The target was a DUF5675 family protein from an unclassified Siphonobacter, possibly a single domain of it.

Target sequence: AAPLKGCPVYLPTIMELLLSRKAKNDKATIAKLSVDGLFECYTLEDKDRGLRKDMPLDRIKKIKVHGQTAIPIGRYRVKLTYSNRFKRILPEIENVPGYLGIRIHSGNKSSHTEGCPLTGAWNGKDADWISDSRKAFDKLFVQLESADKRKEEIWITIESGYGDSIQETIAMNQVLVSATNFLEARPDSLMA

Starting minibinder sequence: MSEEEIEEAIAVVKAARDYLRERQPPGRAQLDINMLRSRVIRVLRARGVSEAEIARVVRGFRER

Structure prediction before any mutation:
Amino acid sequence: AAPLKGCPVYLPTIMELLLSRKAKNDKATIAKLSVDGLFECYTLEDKDRGLRKDMPLDRIKKIKVHGQTAIPIGRYRVKLTYSNRFKRILPEIENVPGYLGIRIHSGNKSSHTEGCPLTGAWNGKDADWISDSRKAFDKLFVQLESADKRKEEIWITIESGYGDSIQETIAMNQVLVSATNFLEARPDSLMA
Amino acid sequence: MSEEEIEEAIAVVKAARDYLRERQPPGRAQLDINMLRSRVIRVLRARGVSEAEIARVVRGFRER
Repeated sequence: AAPLKGCPVYLPTIMELLLSRKAKNDKATIAKLSVDGLFECYTLEDKDRGLRKDMPLDRIKKIKVHGQTAIPIGRYRVKLTYSNRFKRILPEIENVPGYLGIRIHSGNKSSHTEGCPLTGAWNGKDADWISDSRKAFDKLFVQLESADKRKEEIWITIESGYGDSIQETIAMNQVLVSATNFLEARPDSLMA
Repeated sequence: MSEEEIEEAIAVVKAARDYLRERQPPGRAQLDINMLRSRVIRVLRARGVSEAEIARVVRGFRER
């Protein structure tokens, strides 16, 4: 049926993924991945070589070591697209300069990826190992599918979070949680 | 939602947004504000609040 005259336009809504890099070694990078400000899982990427999305492409190509370099920090659109390699729909990070076919998927160490972020649990020590990768991926993917069904755009921000304050992160999360909890609350009684 | 409830929601959301605006760098502040907006919209939709009422609550989330 055609829209009724005077019907309000539905508000656009974005699911914001944040991949905040926290630890690295000479092979790999561990990050925290959150969905709209709530921690979801860890990720493992190849070595962080300081790439930024706003760098000229030729500079990215000079710094990049093929199959061994984490993608540039920046903000990217994410779409659920079919992967011939994995024979399924996977989240694809679009328009990554100097890279093709970057997806979030499962895997356990840097040699399992050529720039793709891998989901999982981290033991707090080994920056080139991530466990429960498929379990973590499946949990994330349910949320991405839900956002897609709601017609929400999905965006990922990748940042260097090595120096981030734990206190400031907690404060931000508390603001988000407090505001949404208040909006869920209903008056209990006319006597109050 | 009653008009009183809408006014309270506006005040709470504005306070949260203003707190997040104080963060640096400015690009990170915008990310946090986007997250707040999305969560507010989803919570109010789950309560069955109309799109018009939700729009009033989130009106102040525009960048300039």

All structures here were computed, and every binding outcome is a prediction based on a modeled interface, not a measurement.

## Trial 1

The binder's second helix received R to N at position 39 and R to I at position 42. R39 had lain against target D36, L38 and T180, hydrogen bonding to the last. R42 had formed salt bridges with target D36 and E152 and bonded to the I14 backbone.

The pair was predicted to impair binding, and the starting design remained the baseline. N39 only grazed the target, and I42 made no lasting contact. Leaving the acidic patch without R42 was a plausible cost, though the mutations were not separated.

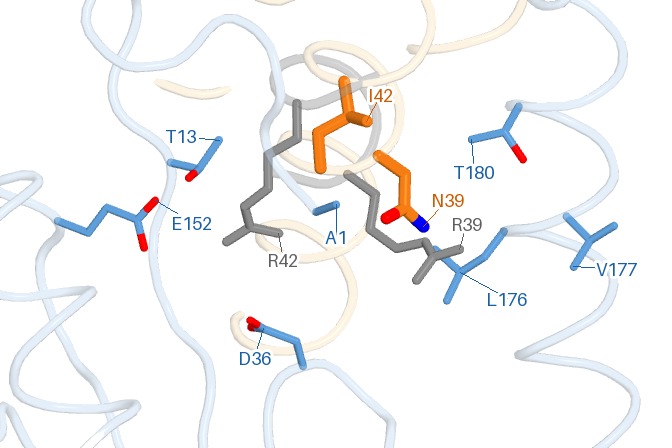
R to N at position 39 and R to I at position 42 near target D36, E152 and T180, with old side chains gray, new ones orange and target residues blue. Only one of the repeated predictions is pictured each time, with dashes for its possible hydrogen bonds; only those that persist from model to model count as bonds in the text.

## Trial 2

This trial combined L to V at position 20, L to R at position 44 and R to Y at position 45. The leucines had touched target V175 and L183, respectively, while R45 had hydrogen bonded to target T13 and the L11 backbone.

A large predicted loss followed, and the baseline stood. The variant could not be placed reliably on the target, so its contacts were unknown. A charge beside greasy L183 may have contributed.

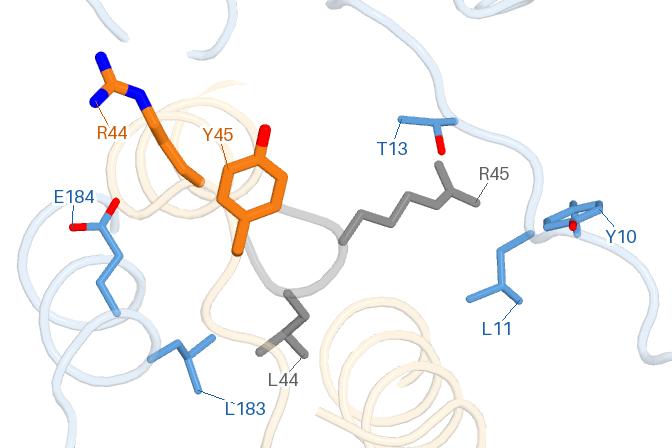
R to Y at position 45 and L to R at position 44, laid onto the earlier design's pose near target L11, T13 and L183.

## Trial 3

The only mutation was Y to T at position 19, in the first helix, where the tyrosine had rested against target V175.

It was predicted to improve binding greatly and became the baseline. T19 kept the V175 contact, and binder R23 gained a salt bridge with target E168. Removing the bulky ring may have let the helix settle better against the target.

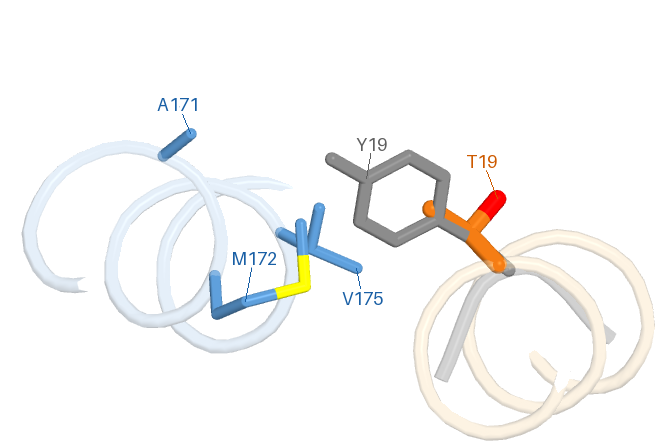
Y to T at position 19, beside target A171, M172 and V175.

## Trial 4

The mutations were L to F at position 20, D to Y at position 32 and N to R at position 34. In the baseline, L20 had touched target M172 and V175, D32 had skimmed M172 and L176, and N34 had hydrogen bonded to target E16.

Together they were expected to help, and all were carried forward. F20 extended its reach to target L176, and Y32 lay against M172. R34 formed a salt bridge with target E16, although it also approached the positive R75. Aromatic rings probably covered the hydrophobic face of the target helix better, but no mutation could be credited alone.

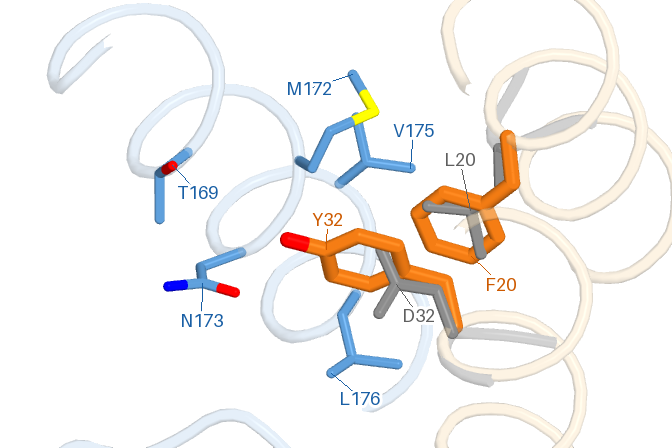
L to F at position 20 and D to Y at position 32, around target M172, N173, V175 and L176.

## Trial 5

Next came E to W at position 8 and A to Q at position 55. E8 had touched target F182 and paired with R186, while A55, in the third helix, had met target L11.

Predicted binding was essentially unchanged, so neither was kept. W8 lost the salt bridge and only brushed F182, while Q55 still touched L11. Both positions seemed tolerant, unless opposing effects canceled.

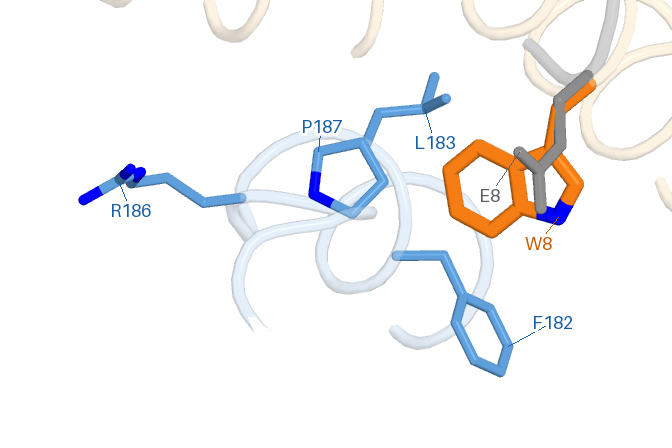
E to W at position 8, near target F182 and R186.

## Trial 6

This variant carried V to S at position 40 and E to A at position 63. V40 had contacted target L183. E63, in the binder's tail, had only glanced off target P12, T13 and I14.

The result was a predicted gain and a new baseline. Neither new residue made much contact, but binder V13 now reached target L183, binder S38 met target T13, and binder R34 touched target I14. Smaller side chains may have allowed a better fit, though the contacts gave no clear explanation.

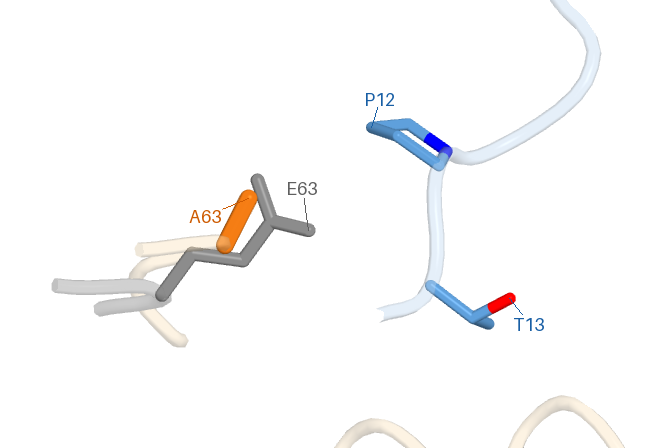
E to A at position 63, near target P12 and T13.

## Trial 7

The second helix took R to G at position 39, S to R at position 40 and L to Y at position 44. R39 had hydrogen bonded to target T180 and the D36 backbone. S40 had sat loosely by target T180 and L183, and L44 had leaned on L183.

The set was expected to hurt badly and was dropped. No dependable bound arrangement emerged. Glycine may have weakened the helix, or the larger residues may have crowded target L183.

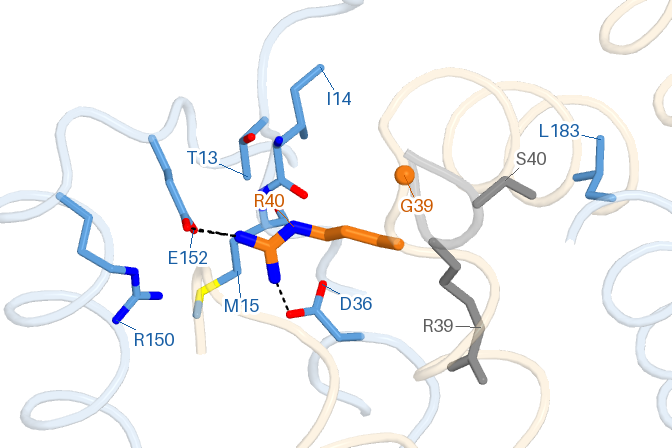
R to G at position 39 and S to R at position 40, with target D36, E152 and L183.

## Trial 8

Here the mutations were Y to F at position 32, M to K at position 35 and L to E at position 44. Y32 had touched target M172 and hydrogen bonded to N173. M35 had nestled among target E16, D36, G37 and L176, and L44 had covered L183.

Binding was predicted to suffer heavily, leaving the baseline in place. F32 lacked the hydroxyl that had bonded to target N173. K35 formed no salt bridge despite the nearby acids, and E44 traded target L183 for a salt bridge with R186. Putting charges at hydrophobic contacts probably cost more than that pairing returned.

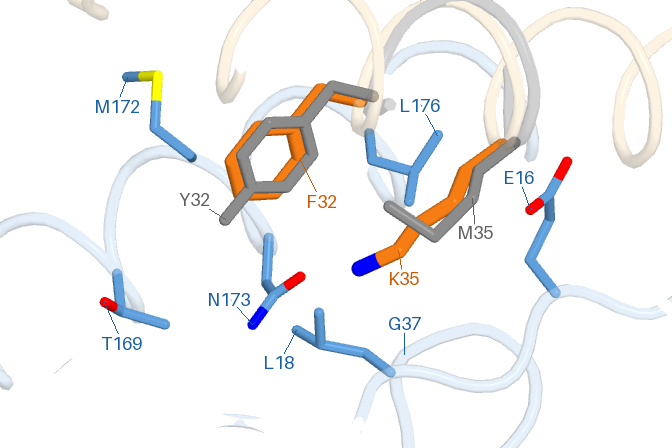
M to K at position 35 and Y to F at position 32, near target E16, M172, N173 and L176.

## Trial 9

Q to M at position 24 was joined by L to F at position 36 and L to V at position 44. Q24, in a loop, had hydrogen bonded to target E168 and touched M172. The leucines had contacted target L176 and L183, respectively.

This was a predicted loss and was not kept. F36 added target A179, but M24 gave up the hydrogen bond, and the shorter V44 scarcely reached L183. Binder V13 also lost L183, and F20 lost M172. Thinner coverage of the target helix may have outweighed the added contact.

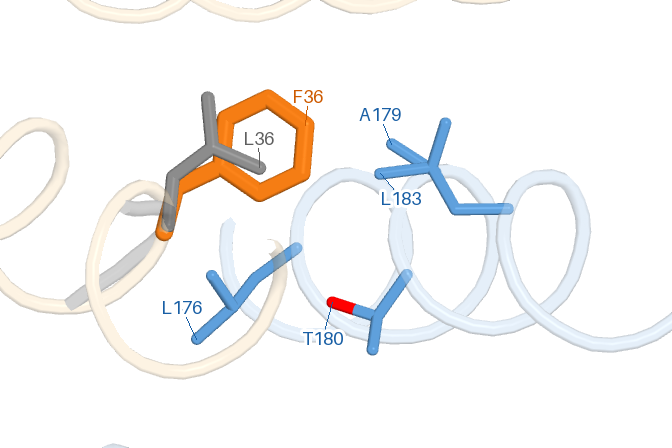
L to F at position 36, beside target L176, A179 and T180.

## Trial 10

The mutations were A to G at position 9 and I to F at position 54. A9 had lightly touched target L183, and I54 had sat against target L11.

They were predicted to impair binding severely, and the baseline held. G9 remained marginal and F54 still met L11, while binder V13 lost target L183 and binder L31 lost target E16. These shifts hardly explained so large a change. Glycine in a helix or a bulkier ring may have disturbed the binder's own fold.

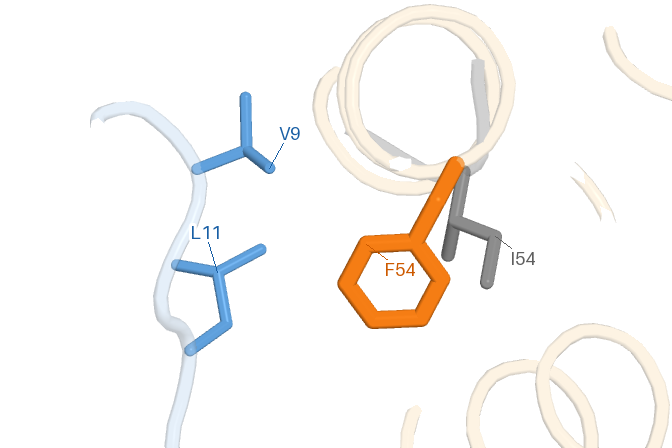
I to F at position 54, near target V9 and L11.

## Trial 11

R to T at position 39 was tried alone. The arginine had spanned target D36, L176 and T180, with hydrogen bonds to T180 and the D36 backbone.

No real change in binding was predicted, and the baseline kept R39. T39 touched only T180, without the hydrogen bonds. The arginine thus seemed dispensable despite its reach, which pointed toward position 42 as the likelier cause of the loss in trial 1.

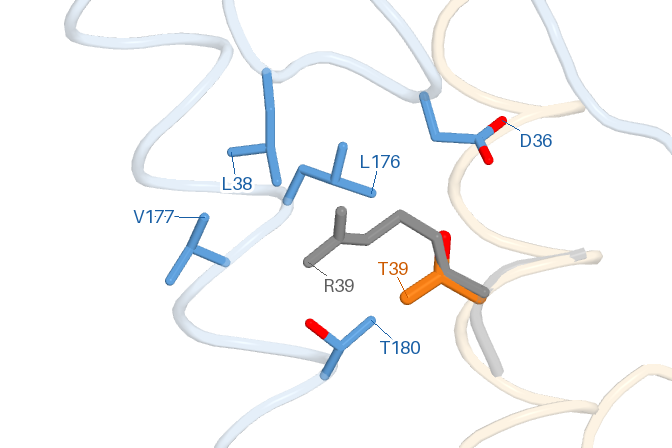
R to T at position 39, near target D36, L176 and T180.

## Trial 12

This trial paired A to I at position 16 with A to V at position 63. A16 had been in faint contact with target V175 and A179, and A63 with target P12 and I14.

The pair was expected to hurt and was set aside. I16 pressed against V175 and A179, but binder V12 lost A179 and T19 lost V175. V63 remained peripheral. The larger residue at 16 may simply have displaced its neighbors from the target.

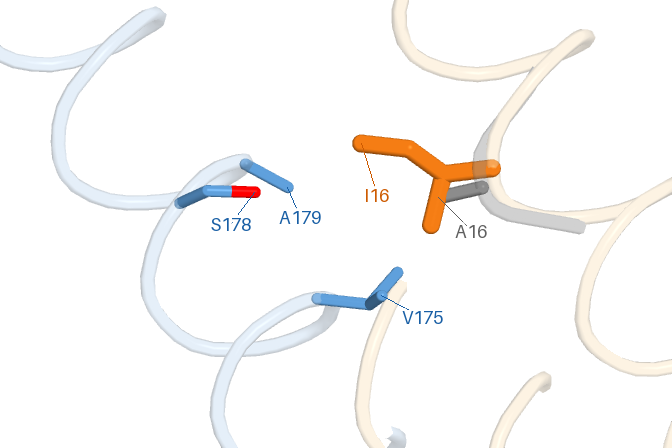
A to I at position 16, facing target V175, S178 and A179.

## Trial 13

The single mutation was E to W at position 51, in the third helix. E51 had touched target Y10 and hydrogen bonded to the L11 backbone.

Predicted binding stayed about level, and the baseline was retained. W51 spread over target V9, Y10 and L11, but the backbone bond disappeared, as did binder R45's contacts with Y10. New hydrophobic contact apparently just offset what was lost.

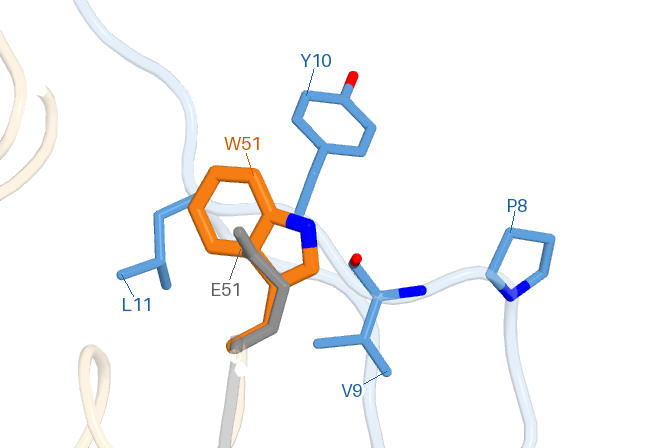
E to W at position 51, along target V9, Y10 and L11.

## Trial 14

R to S at position 39 was combined with R to M at position 45. R39 had bonded to target T180 and the D36 backbone, and R45 to target Y10 and the L11 backbone.

The mutations were expected neither to help nor to hurt, and were not carried forward. S39 only grazed T180, and M45 only grazed L11. Neither arginine's hydrogen bonds appeared essential, perhaps because water could replace them.

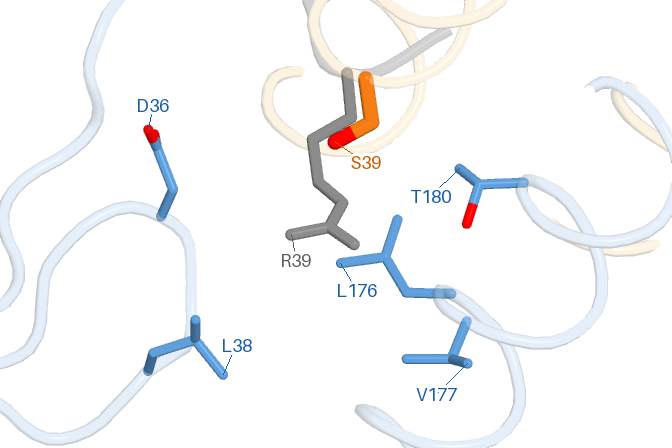
R to S at position 39, near target D36, L176 and T180.

## Trial 15

The mutations were A to Y at position 16, L to G at position 31 and I to V at position 54. A16 had just reached target V175 and A179, L31 had lain across target E16 and L18, and I54 had touched target L11.

The predicted loss was large, and the baseline did not change. Y16 contacted target V175, S178 and A179, but binder V12 again lost A179. G31 and V54 had no stable hold on the target. Lost hydrophobic contacts, crowding and a helix glycine could each have contributed.

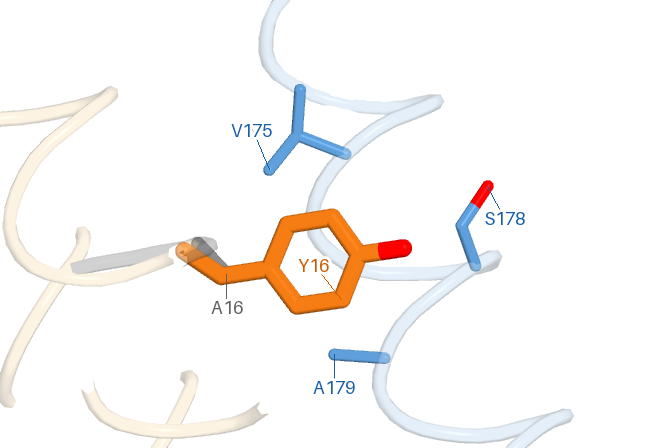
A to Y at position 16, facing target V175, S178 and A179.

## The final design

The best design came from trial 6, with a confidently modeled interface and a large predicted gain over the start. It carried T19, F20, Y32, R34, S40 and A63.

Final sequence: MSEEEIEEAIAVVKAARDTFRERQPPGRAQLYIRMLRSRSIRVLRARGVSEAEIARVVRGFRAR

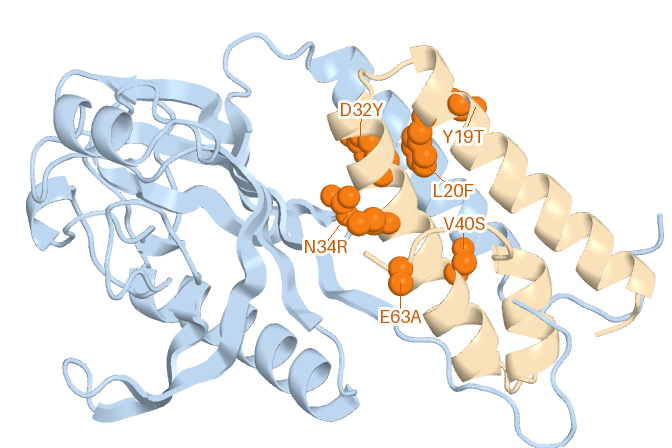
The whole final complex, with the target pale blue, the binder pale orange and side chains that differ from the start as orange spheres.

## What the target wants

The predictions favored close hydrophobic coverage of the target helix from M172 to L183, supplied by binder V12, V13, F20, Y32, M35, L36, V43 and L44. The clearest single result was the preference for threonine over tyrosine at binder position 19. Aromatics at 20 and 32 and small residues at 40 and 63 were favored only within combinations.

Elsewhere, the favored design kept binder L31 against target L18 and binder I54 against target L11. Its positive residues met target acids: R23 with E168, R34 with E16, and R42 with D36 and E152. Binder position 39 accepted threonine or serine, and positions 8, 45, 51 and 55 also appeared tolerant.

The predictions argued against replacing binder L44 or I54, enlarging A16, putting a charge at 35, removing R42 or introducing glycine into the helices. Each of these was tried only alongside other mutations, so its individual cost remained an inference.